# Designing an antibody Fv against an acyl-ACP thioesterase hotdog domain

This site on the N-terminal hotdog domain of a Bacteroidota acyl-ACP thioesterase sets acidic and basic loop residues side by side, next to nonpolar side chains. A binder must complement each charge without repelling its neighbor. All structures here are modeled, so every binding effect is a prediction and none is a measurement.

Target: MQYIHTIEIKVTAEHLDHNNHVNNVQFVHWVEQAAAEHWDILKVETPYENDYWIMYDHHIQYKKQVFLGDTIIVKTYPEAPEGVKQPRKVEFYVNDQLMVDSRTLWVLCDSETNKVRRLGADWLARYGF

Starting Fv: VH: EVQLQQSGPELVKPGASVKISCKASGYTFTQYDINWVKQSPEKSLEWIGEMITNKGYATYNQNFKAKATLTVDQSSSTAYMQLKSLTSEDSAVYYCARDNGYSLGNLYDYFVVWGTGTTVTVSS VL: DIQMTQSPASLSASVGATVTITCRTSENILNDVAWYQQRQGKSPQLLVYAASNLADGVPSRFSGSGSGTQYSLKINSLQSEDVARYYCQHGFSYPLTFGGGTQLEIK

Computed backbone of the complex, before any changes:
Amino acid sequence: MQYIHTIEIKVTAEHLDHNNHVNNVQFVHWVEQAAAEHWDILKVETPYENDYWIMYDHHIQYKKQVFLGDTIIVKTYPEAPEGVKQPRKVEFYVNDQLMVDSRTLWVLCDSETNKVRRLGADWLARYGF
Amino acid sequence: EVQLQQSGPELVKPGASVKISCKASGYTFTQYDINWVKQSPEKSLEWIGEMITNKGYATYNQNFKAKATLTVDQSSSTAYMQLKSLTSEDSAVYYCARDNGYSLGNLYDYFVVWGTGTTVTVSS
Amino acid sequence: DIQMTQSPASLSASVGATVTITCRTSENILNDVAWYQQRQGKSPQLLVYAASNLADGVPSRFSGSGSGTQYSLKINSLQSEDVARYYCQHGFSYPLTFGGGTQLEIK
């Protein structure tokens, strides 16, 4: 399991909506945060270190509600590329139950040209693809 | 007009090396990547690799990683491919090709402009 | 690696005929298919990209179609200048690969 990044989040009142469960928009923010944290680790010493990702597509399922004081374990990992689109899973667990399930498609853009590109074959192989 | 002008034919001996050039004109060189393709005498096409021209970084088909080295000179808008340890199996026409300049509205990988081709003949 | 199985390997047809060249892929490539024409002694030229989009300057008698693992190049009203070798290519994943090619002749 060489490509799973894990984040622990303690739910506070600022994460809640007016119905006292975690706001659906807050999960989208955590999806982006988890992807960014994992990329910050993976990009080190690559030719892509200054390049940026654009979210192309997002499918998210809010399976169970999350409440104040819950500890969320966030697991994120890339999936095999779909052409130039890079899928990523972000899964939110409380007490080993899957609460929210997200799959995003990302596109890598060159920081100088803004051209869309993909990770080179050596880097994809290093990440398990 | 967009053009990729390749160096002329090479007749070389087994074990030698050759360096093929691909000079681009008519566009901003660093905005597009340069790919290299081998065409065998039997007319099969094989992708060799892709040069990211603004980074000077290449990715290779695993079958060519020990054979080919891709480089670029941004100041002269020229991509290069060096082939080493040549054998008769390396006798082919070699093309450089420019990609489509991806956008969020077009995420497909194909070659819009092809170079003039360079014939390499390795004497047996 | 994704295999691109192109058929037929050679094709002979009369001027005015309709011909179809097919490319079967070993896995779904989500329409990431291009078709090239190579006339004798010339470099390849793009005909079709993204399975069905005609490249600039290509006559409308050429068309591409397909999805999933099956793709086709169709030439309506075949002309004598269409004598060439034709290739499909996928851009879905590394390595990029080509079909084996189809040699088209006029009989």
């Amino acid at each position: 399991m060489q490509y799973i990044h894990t984040i622990e989040i303690k739910v506070t009142a600022e994460h809640l909506d007016h119905n006292n469960h975690v706001n659906n928009v807050q999960f989208v923010h955590w999806v982006e945060q988890a992807a960014a944290e994992h990329w910050d680790i993976l990009k080190v010493e690559t030719p892509y270190e200054n390049d940026y990702w654009i979210m192309y597509d997002h499918h998210i399922q809010y399976k169970k509600q999350v409440f104040l004081g819950d500890t969320i374990i966030v697991k994120t990992y890339p999936e095999a590329p779909e052409g130039v689109k890079q899928p990523r899973k972000v899964e939110f667990y409380v007490n080993d139950q899957l609460m929210v399930d997200s799959r995003t498609l990302w596109v890598l853009c060159d920081s100088e040209t803004n051209k869309v590109r993909r990770l080179g074959a050596d880097w994809l192989a290093r990440y398990g693809f | 007009e967009v053009q990729l002008q390749q160096s002329g034919p090479e007749l070389v001996k087994p074990g030698a090396s050759v360096k093929i050039s691909c000079k681009a004109s008519g566009y901003t060189f660093t905005q597009y990547d340069i790919n290299w393709v081998k065409q065998s005498p039997e007319k099969s096409l094989e992708w060799i690799g892709e040069m990211i021209t603004n980074k000077g970084y290449a990715t290779y088909n695993q079958n060519f990683k020990a054979k080919a080295t891709l480089t670029v000179d941004q100041s002269s808008s020229t991509a290069y491919m060096q082939l080493k340890s040549l054998t008769s199996e390396d006798s082919a026409v070699y093309y450089c090709a420019r990609d489509n300049g991806y956008s969020l509205g077009n995420l497909y990988d194909y070659f819009v402009v092809w170079g003039t081709g360079t014939t390499v003949t390795v004497s047996s | 690696d994704i295999q691109m199985t192109q058929s037929p390997a050679s094709l002979s047809a009369s001027v005015g005929a309709t011909v179809t060249i097919t490319c079967r892929t070993s896995e779904n490539i989500l329409n990431d298919v291009a078709w090239y024409q190579q006339r004798q002694g010339k470099s390849p030229q793009l005909l079709v990209y993204a399975a069905s989009n005609l490249a600039d300057g290509v006559p409308s008698r050429f068309s591409g179609s397909g999805s999933g693992t099956q793709y086709s190049l169709k030439i309506n009203s075949l002309q004598s200048e269409d004598v060439a070798r034709y290739y499909c290519q996928h851009g879905f994943s590394y390595p990029l690969t080509f079909g084996g090619g189809t040699q088209l002749e006029i009989k």

Numbering is sequential along each chain. Each design modifies the running best, initially the starting Fv.

## Heavy N54→G, heavy Y57→F, light G91→Y

The binding prediction for these substitutions is a large loss. In the running best, heavy N54 hydrogen-bonds to target D110 and E112, heavy Y57 rests against target P47, and the light G91 backbone bonds to target R118. The variant has no reliable pose, so lost hydrogen bonds and crowding by the new tyrosine are only possible causes.

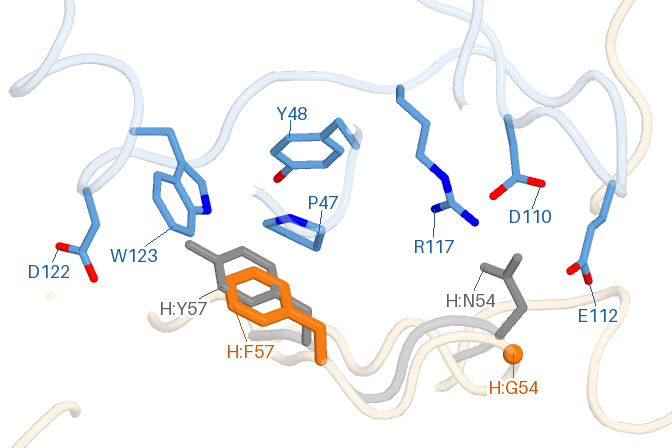
Heavy Y57→F and N54→G near target P47, D110 and E112, with old side chains gray, new ones orange and target residues blue. In every panel, a dashed line is a polar contact in that particular model; only those that persist from model to model count as bonds in the text.

## Heavy Y57→A, light L30→I

The binder carrying this pair is predicted to roughly match the running best, and is not kept. Alanine still reaches target P47, suggesting that the ring is dispensable. Light position 30 loses a marginal contact with target E82, and heavy I52 leaves target R117.

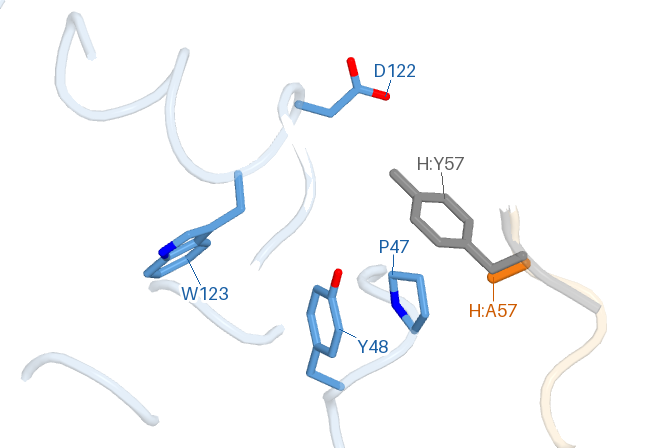
Heavy Y57→A near target P47 and Y48.

## Heavy Y32→N, heavy D109→R

If these substitutions are applied, predicted binding goes down. Heavy position 32 only grazes target K115 either way. The likelier cause is heavy R109, which replaces a salt bridge to target R118 with a nearby positive charge. A new backbone bond between heavy Y102 and target V116 apparently does not compensate.

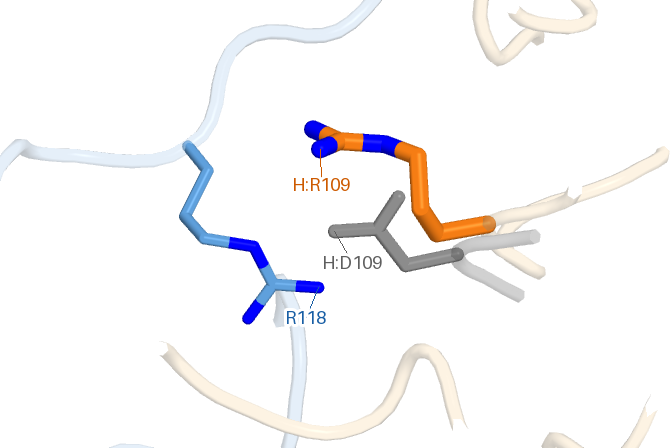
Heavy D109→R beside target R118.

## Light L30→F, light S93→G

With this pair in place, the target is predicted to be engaged about as well as before, and the running best stands. Light F30 loses leucine's faint contact with target E82, while light G93 skims target R118 as serine does. Both positions appear peripheral.

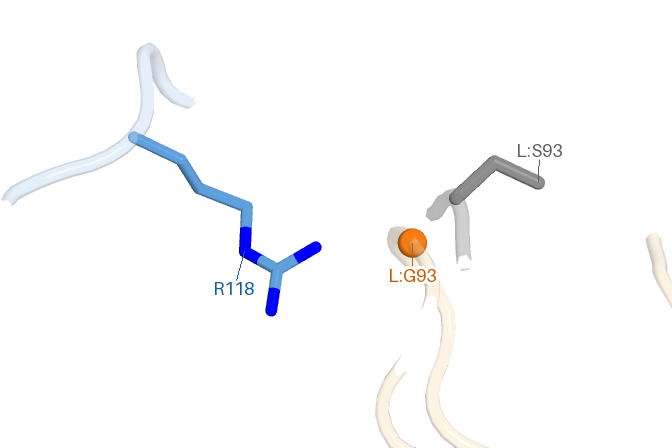
Light S93→G beside target R118.

## Heavy I52→R, heavy K55→R

These substitutions leave the predicted hold tighter, and the design becomes the running best. Heavy R52 keeps isoleucine's contact with target R117 and takes over lysine's salt bridges to target D51 and D110. Heavy R55 gives up target P47 and bridges target D110 and E112.

Arginine's broad guanidinium group suits clustered carboxylates, though neither substitution is tested alone. Heavy R52 brings like charge near target R117, which a new bridge from heavy E50 to that residue may offset. Heavy Q31 gains a bond to the target T113 backbone and heavy L104 reaches target I54, while a few contacts, including the light F92 backbone bond to target G83, disappear.

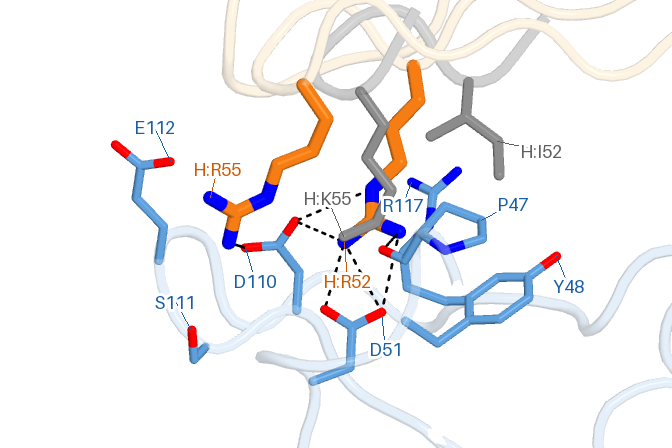
Heavy I52→R and K55→R near target D51, D110, E112 and R117.

## Heavy Y57→F, light F92→K

This pair: a worse binder, by prediction. Heavy F57 retains the contact with target P47. Light K92 keeps its backbone bond to target R118 but loses the ring's packing against target E82 and G83, and forms no salt bridge with E82. That lost packing is the more plausible cause, although the recent gains at heavy Q31 and L104 also vanish.

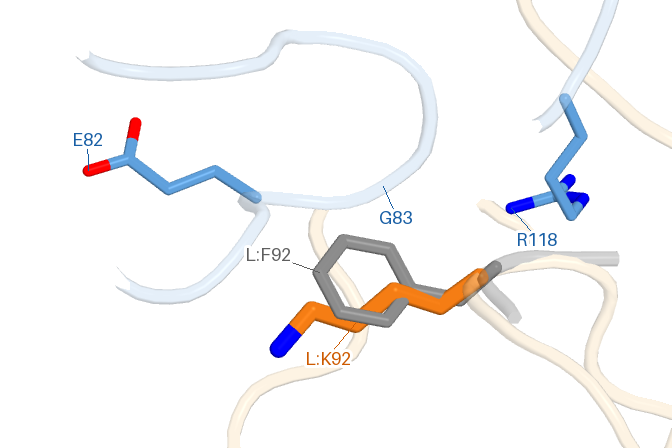
Light F92→K near target E82, G83 and R118.

## Heavy R52→Y, heavy S103→F

The computed call for these substitutions is a large loss. Tyrosine cannot reproduce the heavy R52 salt bridges to target D51 and D110, and phenylalanine adds bulk where heavy S103 brushes target V116. With no trustworthy pose, their effects cannot be separated.

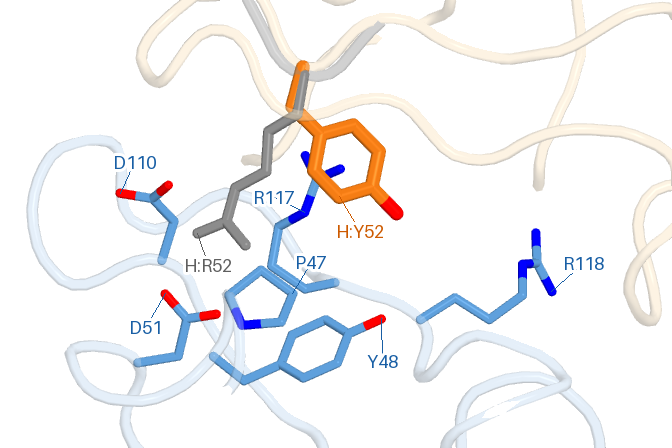
Heavy R52→Y laid onto the earlier design's pose, near target D51, D110 and R117.

## Heavy N54→R, heavy D109→Q, light Y94→N

The binder carrying these substitutions is predicted to fall far short of the running best, and its placement is uncertain. Arginine might seem suited to target D110 and E112, but heavy R52 and R55 already serve that acidic patch. Heavy Q109 also removes the charge paired with target R118, and light N94 removes the ring lying along target R118, L119 and G120. Any of these could contribute.

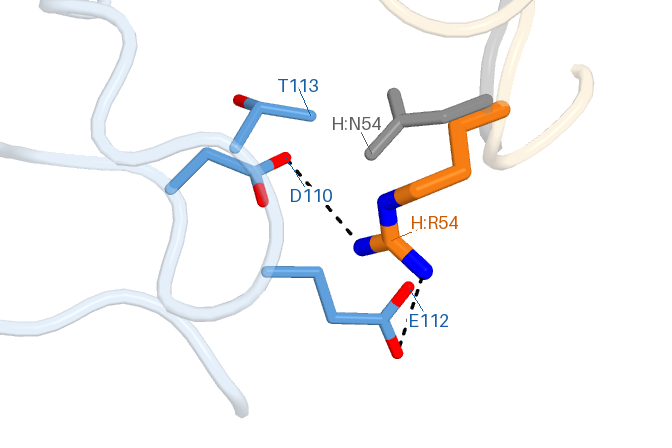
Heavy N54→R near target D110, E112 and T113.

## Heavy D33→E, heavy L107→I

If this pair is introduced, expected binding drops. The longer heavy E33 still bridges target R117 but merely rests against target K115, losing that salt bridge. Heavy L107 contacts target Y56, V84, K85 and V116, whereas isoleucine retains only V84. The light F92 backbone bond to target R118 also goes. Side-chain shape seems to matter even when charge and hydrophobicity are conserved.

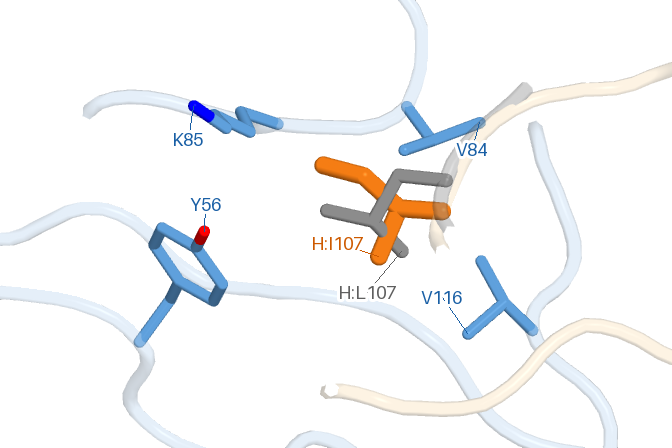
Heavy L107→I among target Y56, V84, K85 and V116.

## Heavy R52→P, heavy Y57→E, light Y94→T

With these in place, the modeled binder engages the target worse than the running best does. Heavy P52 makes no lasting contact, and target R117 loses its bridges from heavy D33 and E50. Heavy R55 picks up target D51 but also approaches the like charge of R117. Heavy E57 still meets target P47, while light T94 keeps little of tyrosine's packing. The disrupted charge network probably contributes.

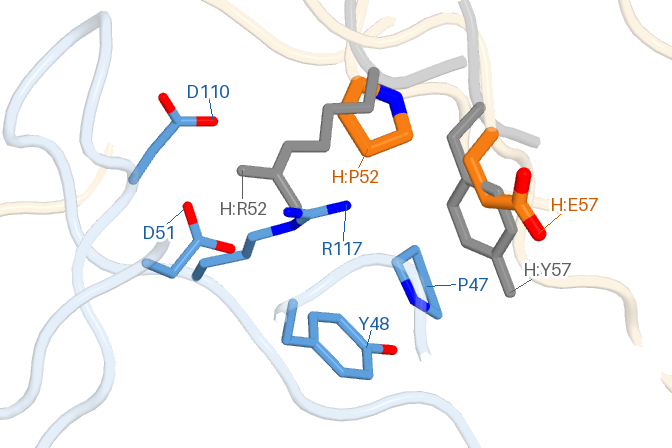
Heavy R52→P and Y57→E near target P47, D51, D110 and R117.

## Heavy D33→R, heavy L104→V, heavy D109→G

These substitutions leave the predicted hold far looser, with no dependable pose. Heavy R33 reverses a charge that pairs with target K115 and R117, and heavy G109 removes the partner of target R118. Valine may also be too short to reach target I54 and V107 as heavy L104 does.

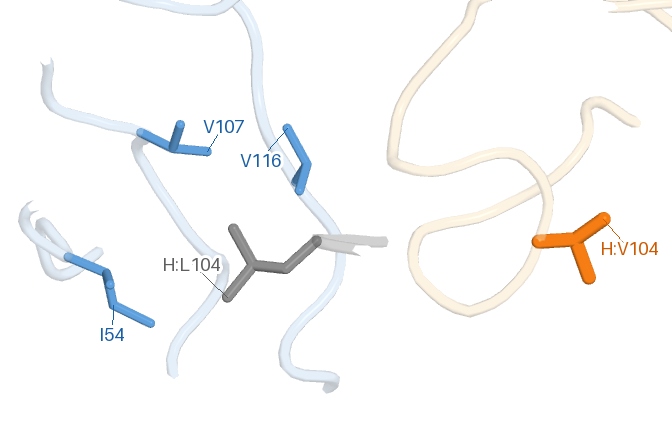
Heavy L104→V laid onto the earlier design's pose, near target I54, V107 and V116.

## Heavy R52→K, heavy D109→E

This pair: a weaker predicted binder. Heavy E109 preserves the bridge to target R118. Heavy K52, however, loses the bridges to target D51 and D110 while staying near the positive target R117. As in the proline design, heavy R55 picks up target D51, and heavy D33 and E50 release target R117. This suggests that heavy position 52 needs arginine's geometry as well as its charge.

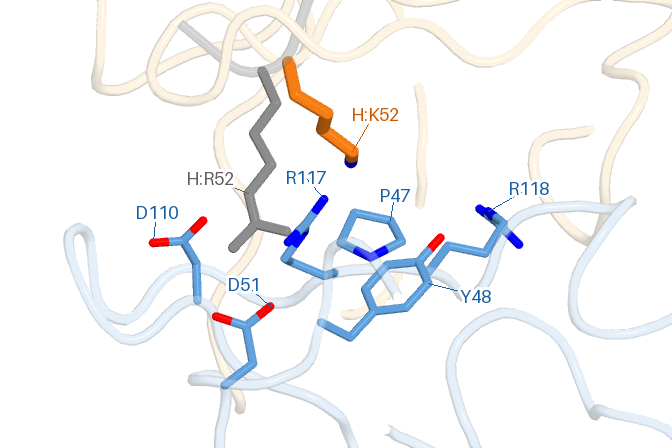
Heavy R52→K near target D51, D110 and R117.

## Heavy D109→K, light S93→P

The binding forecast for these substitutions is a large loss. Lysine puts a positive charge where heavy D109 pairs with target R118. Proline replaces a serine with little contact, but could distort the loop whose light G91 and F92 backbones bond to the same arginine. The model settles on no clear pose, so both explanations are tentative.

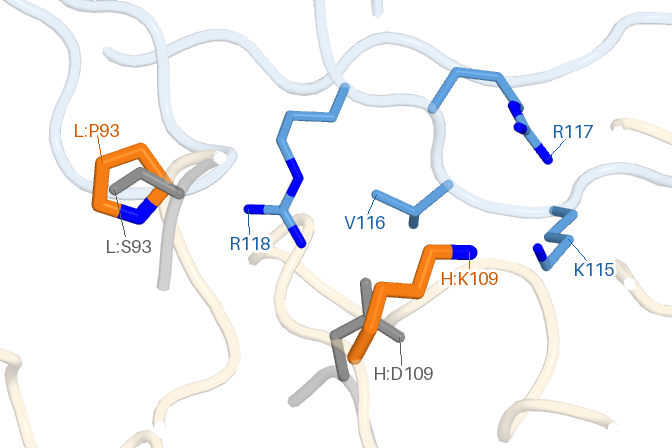
Heavy D109→K and light S93→P laid onto the earlier design's pose, near target R117 and R118.

## Heavy D33→E, heavy D99→G

The binder carrying this pair is predicted to do far worse than the running best. Both aspartates bridge target K115, and heavy D33 also bridges target R117. Glycine removes a charge and may loosen CDR-H3, but no credible pose is available to check this.

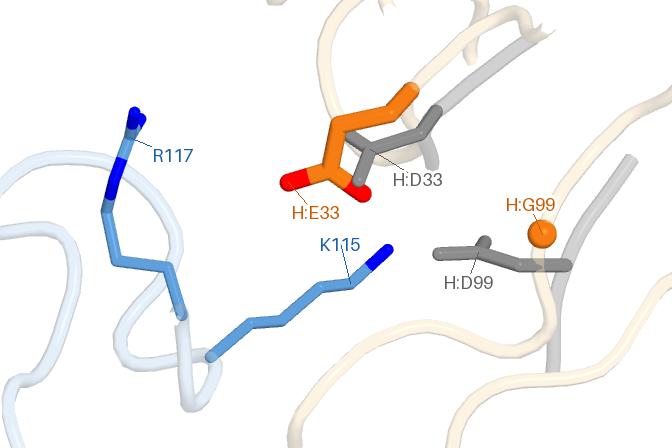
Heavy D33→E and D99→G near target K115 and R117.

## Heavy Y102→M, heavy S103→T, light F92→Y

If these substitutions are made, predicted binding goes up, and the design becomes the running best. Heavy M102 keeps tyrosine's packing against target V84 and V116, trading a hydrogen bond to target R118 for a backbone bond with V116. Heavy T103, like serine, makes only glancing contact. Light Y92 retains the ring's contacts and adds a hydrogen bond to the target G83 backbone, presumably through its hydroxyl.

No substitution can be credited alone. Heavy Q31 switches its hydrogen bond from target T113 to K115, while heavy D33 and D99 lose their K115 bridges. Those bridges therefore seem dispensable here, and may not explain the earlier losses.

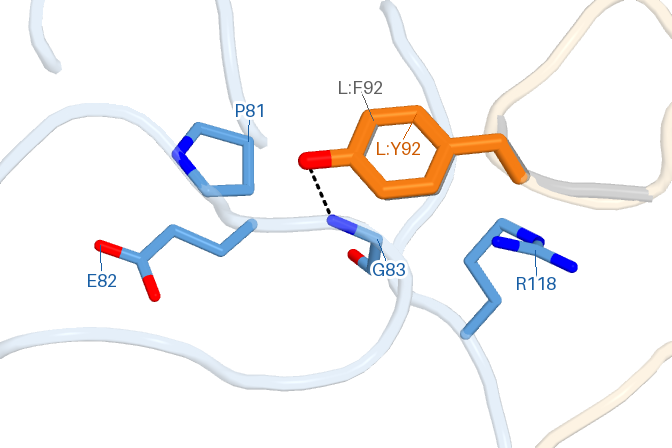
Light F92→Y near target E82, G83 and R118.

## The overall best design

The best design carries heavy I52→R, K55→R, Y102→M and S103→T, with light F92→Y. It is predicted to bind far better than the starting Fv, through a confidently modeled interface.

Final Fv: VH: EVQLQQSGPELVKPGASVKISCKASGYTFTQYDINWVKQSPEKSLEWIGEMRTNRGYATYNQNFKAKATLTVDQSSSTAYMQLKSLTSEDSAVYYCARDNGMTLGNLYDYFVVWGTGTTVTVSS VL: DIQMTQSPASLSASVGATVTITCRTSENILNDVAWYQQRQGKSPQLLVYAASNLADGVPSRFSGSGSGTQYSLKINSLQSEDVARYYCQHGYSYPLTFGGGTQLEIK

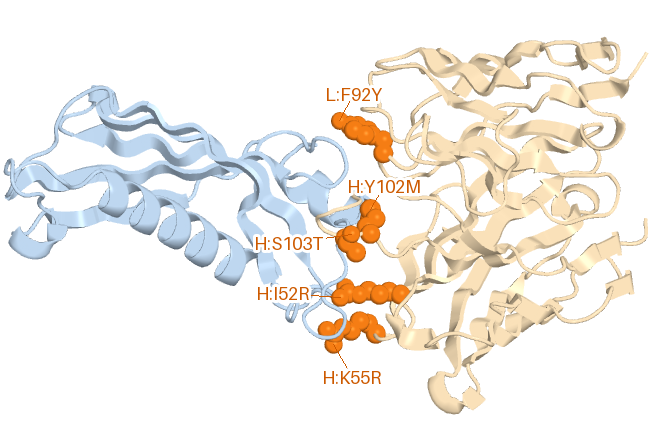
The final complex, with the target pale blue, the binder pale orange and side chains that differ from the start as orange spheres.

## What this target wants

The predictions favor arginines at heavy 52 and 55 and asparagine at heavy 54, facing the acidic patch of target D51, D110 and E112. They favor acids at heavy 33 and 50 for target R117, and at heavy 109 for target R118, which also bonds to the light 91 and 92 backbones.

For packing, they favor methionine at heavy 102 and leucines at heavy 104 and 107 against target I54, Y56, V84, V107 and V116. Tyrosines suit light 92, over target E82 and G83, and light 94, along target R118 to G120. Heavy 57 and light 30 tolerate change, and light 93 accepts glycine.

The predictions argue against positive charge at heavy 33 or 109, replacing heavy R52 even with lysine, swapping the contact leucines for β-branched residues, and removing the light 92 or 94 rings. Every design combines substitutions, so these position-level preferences remain inferences.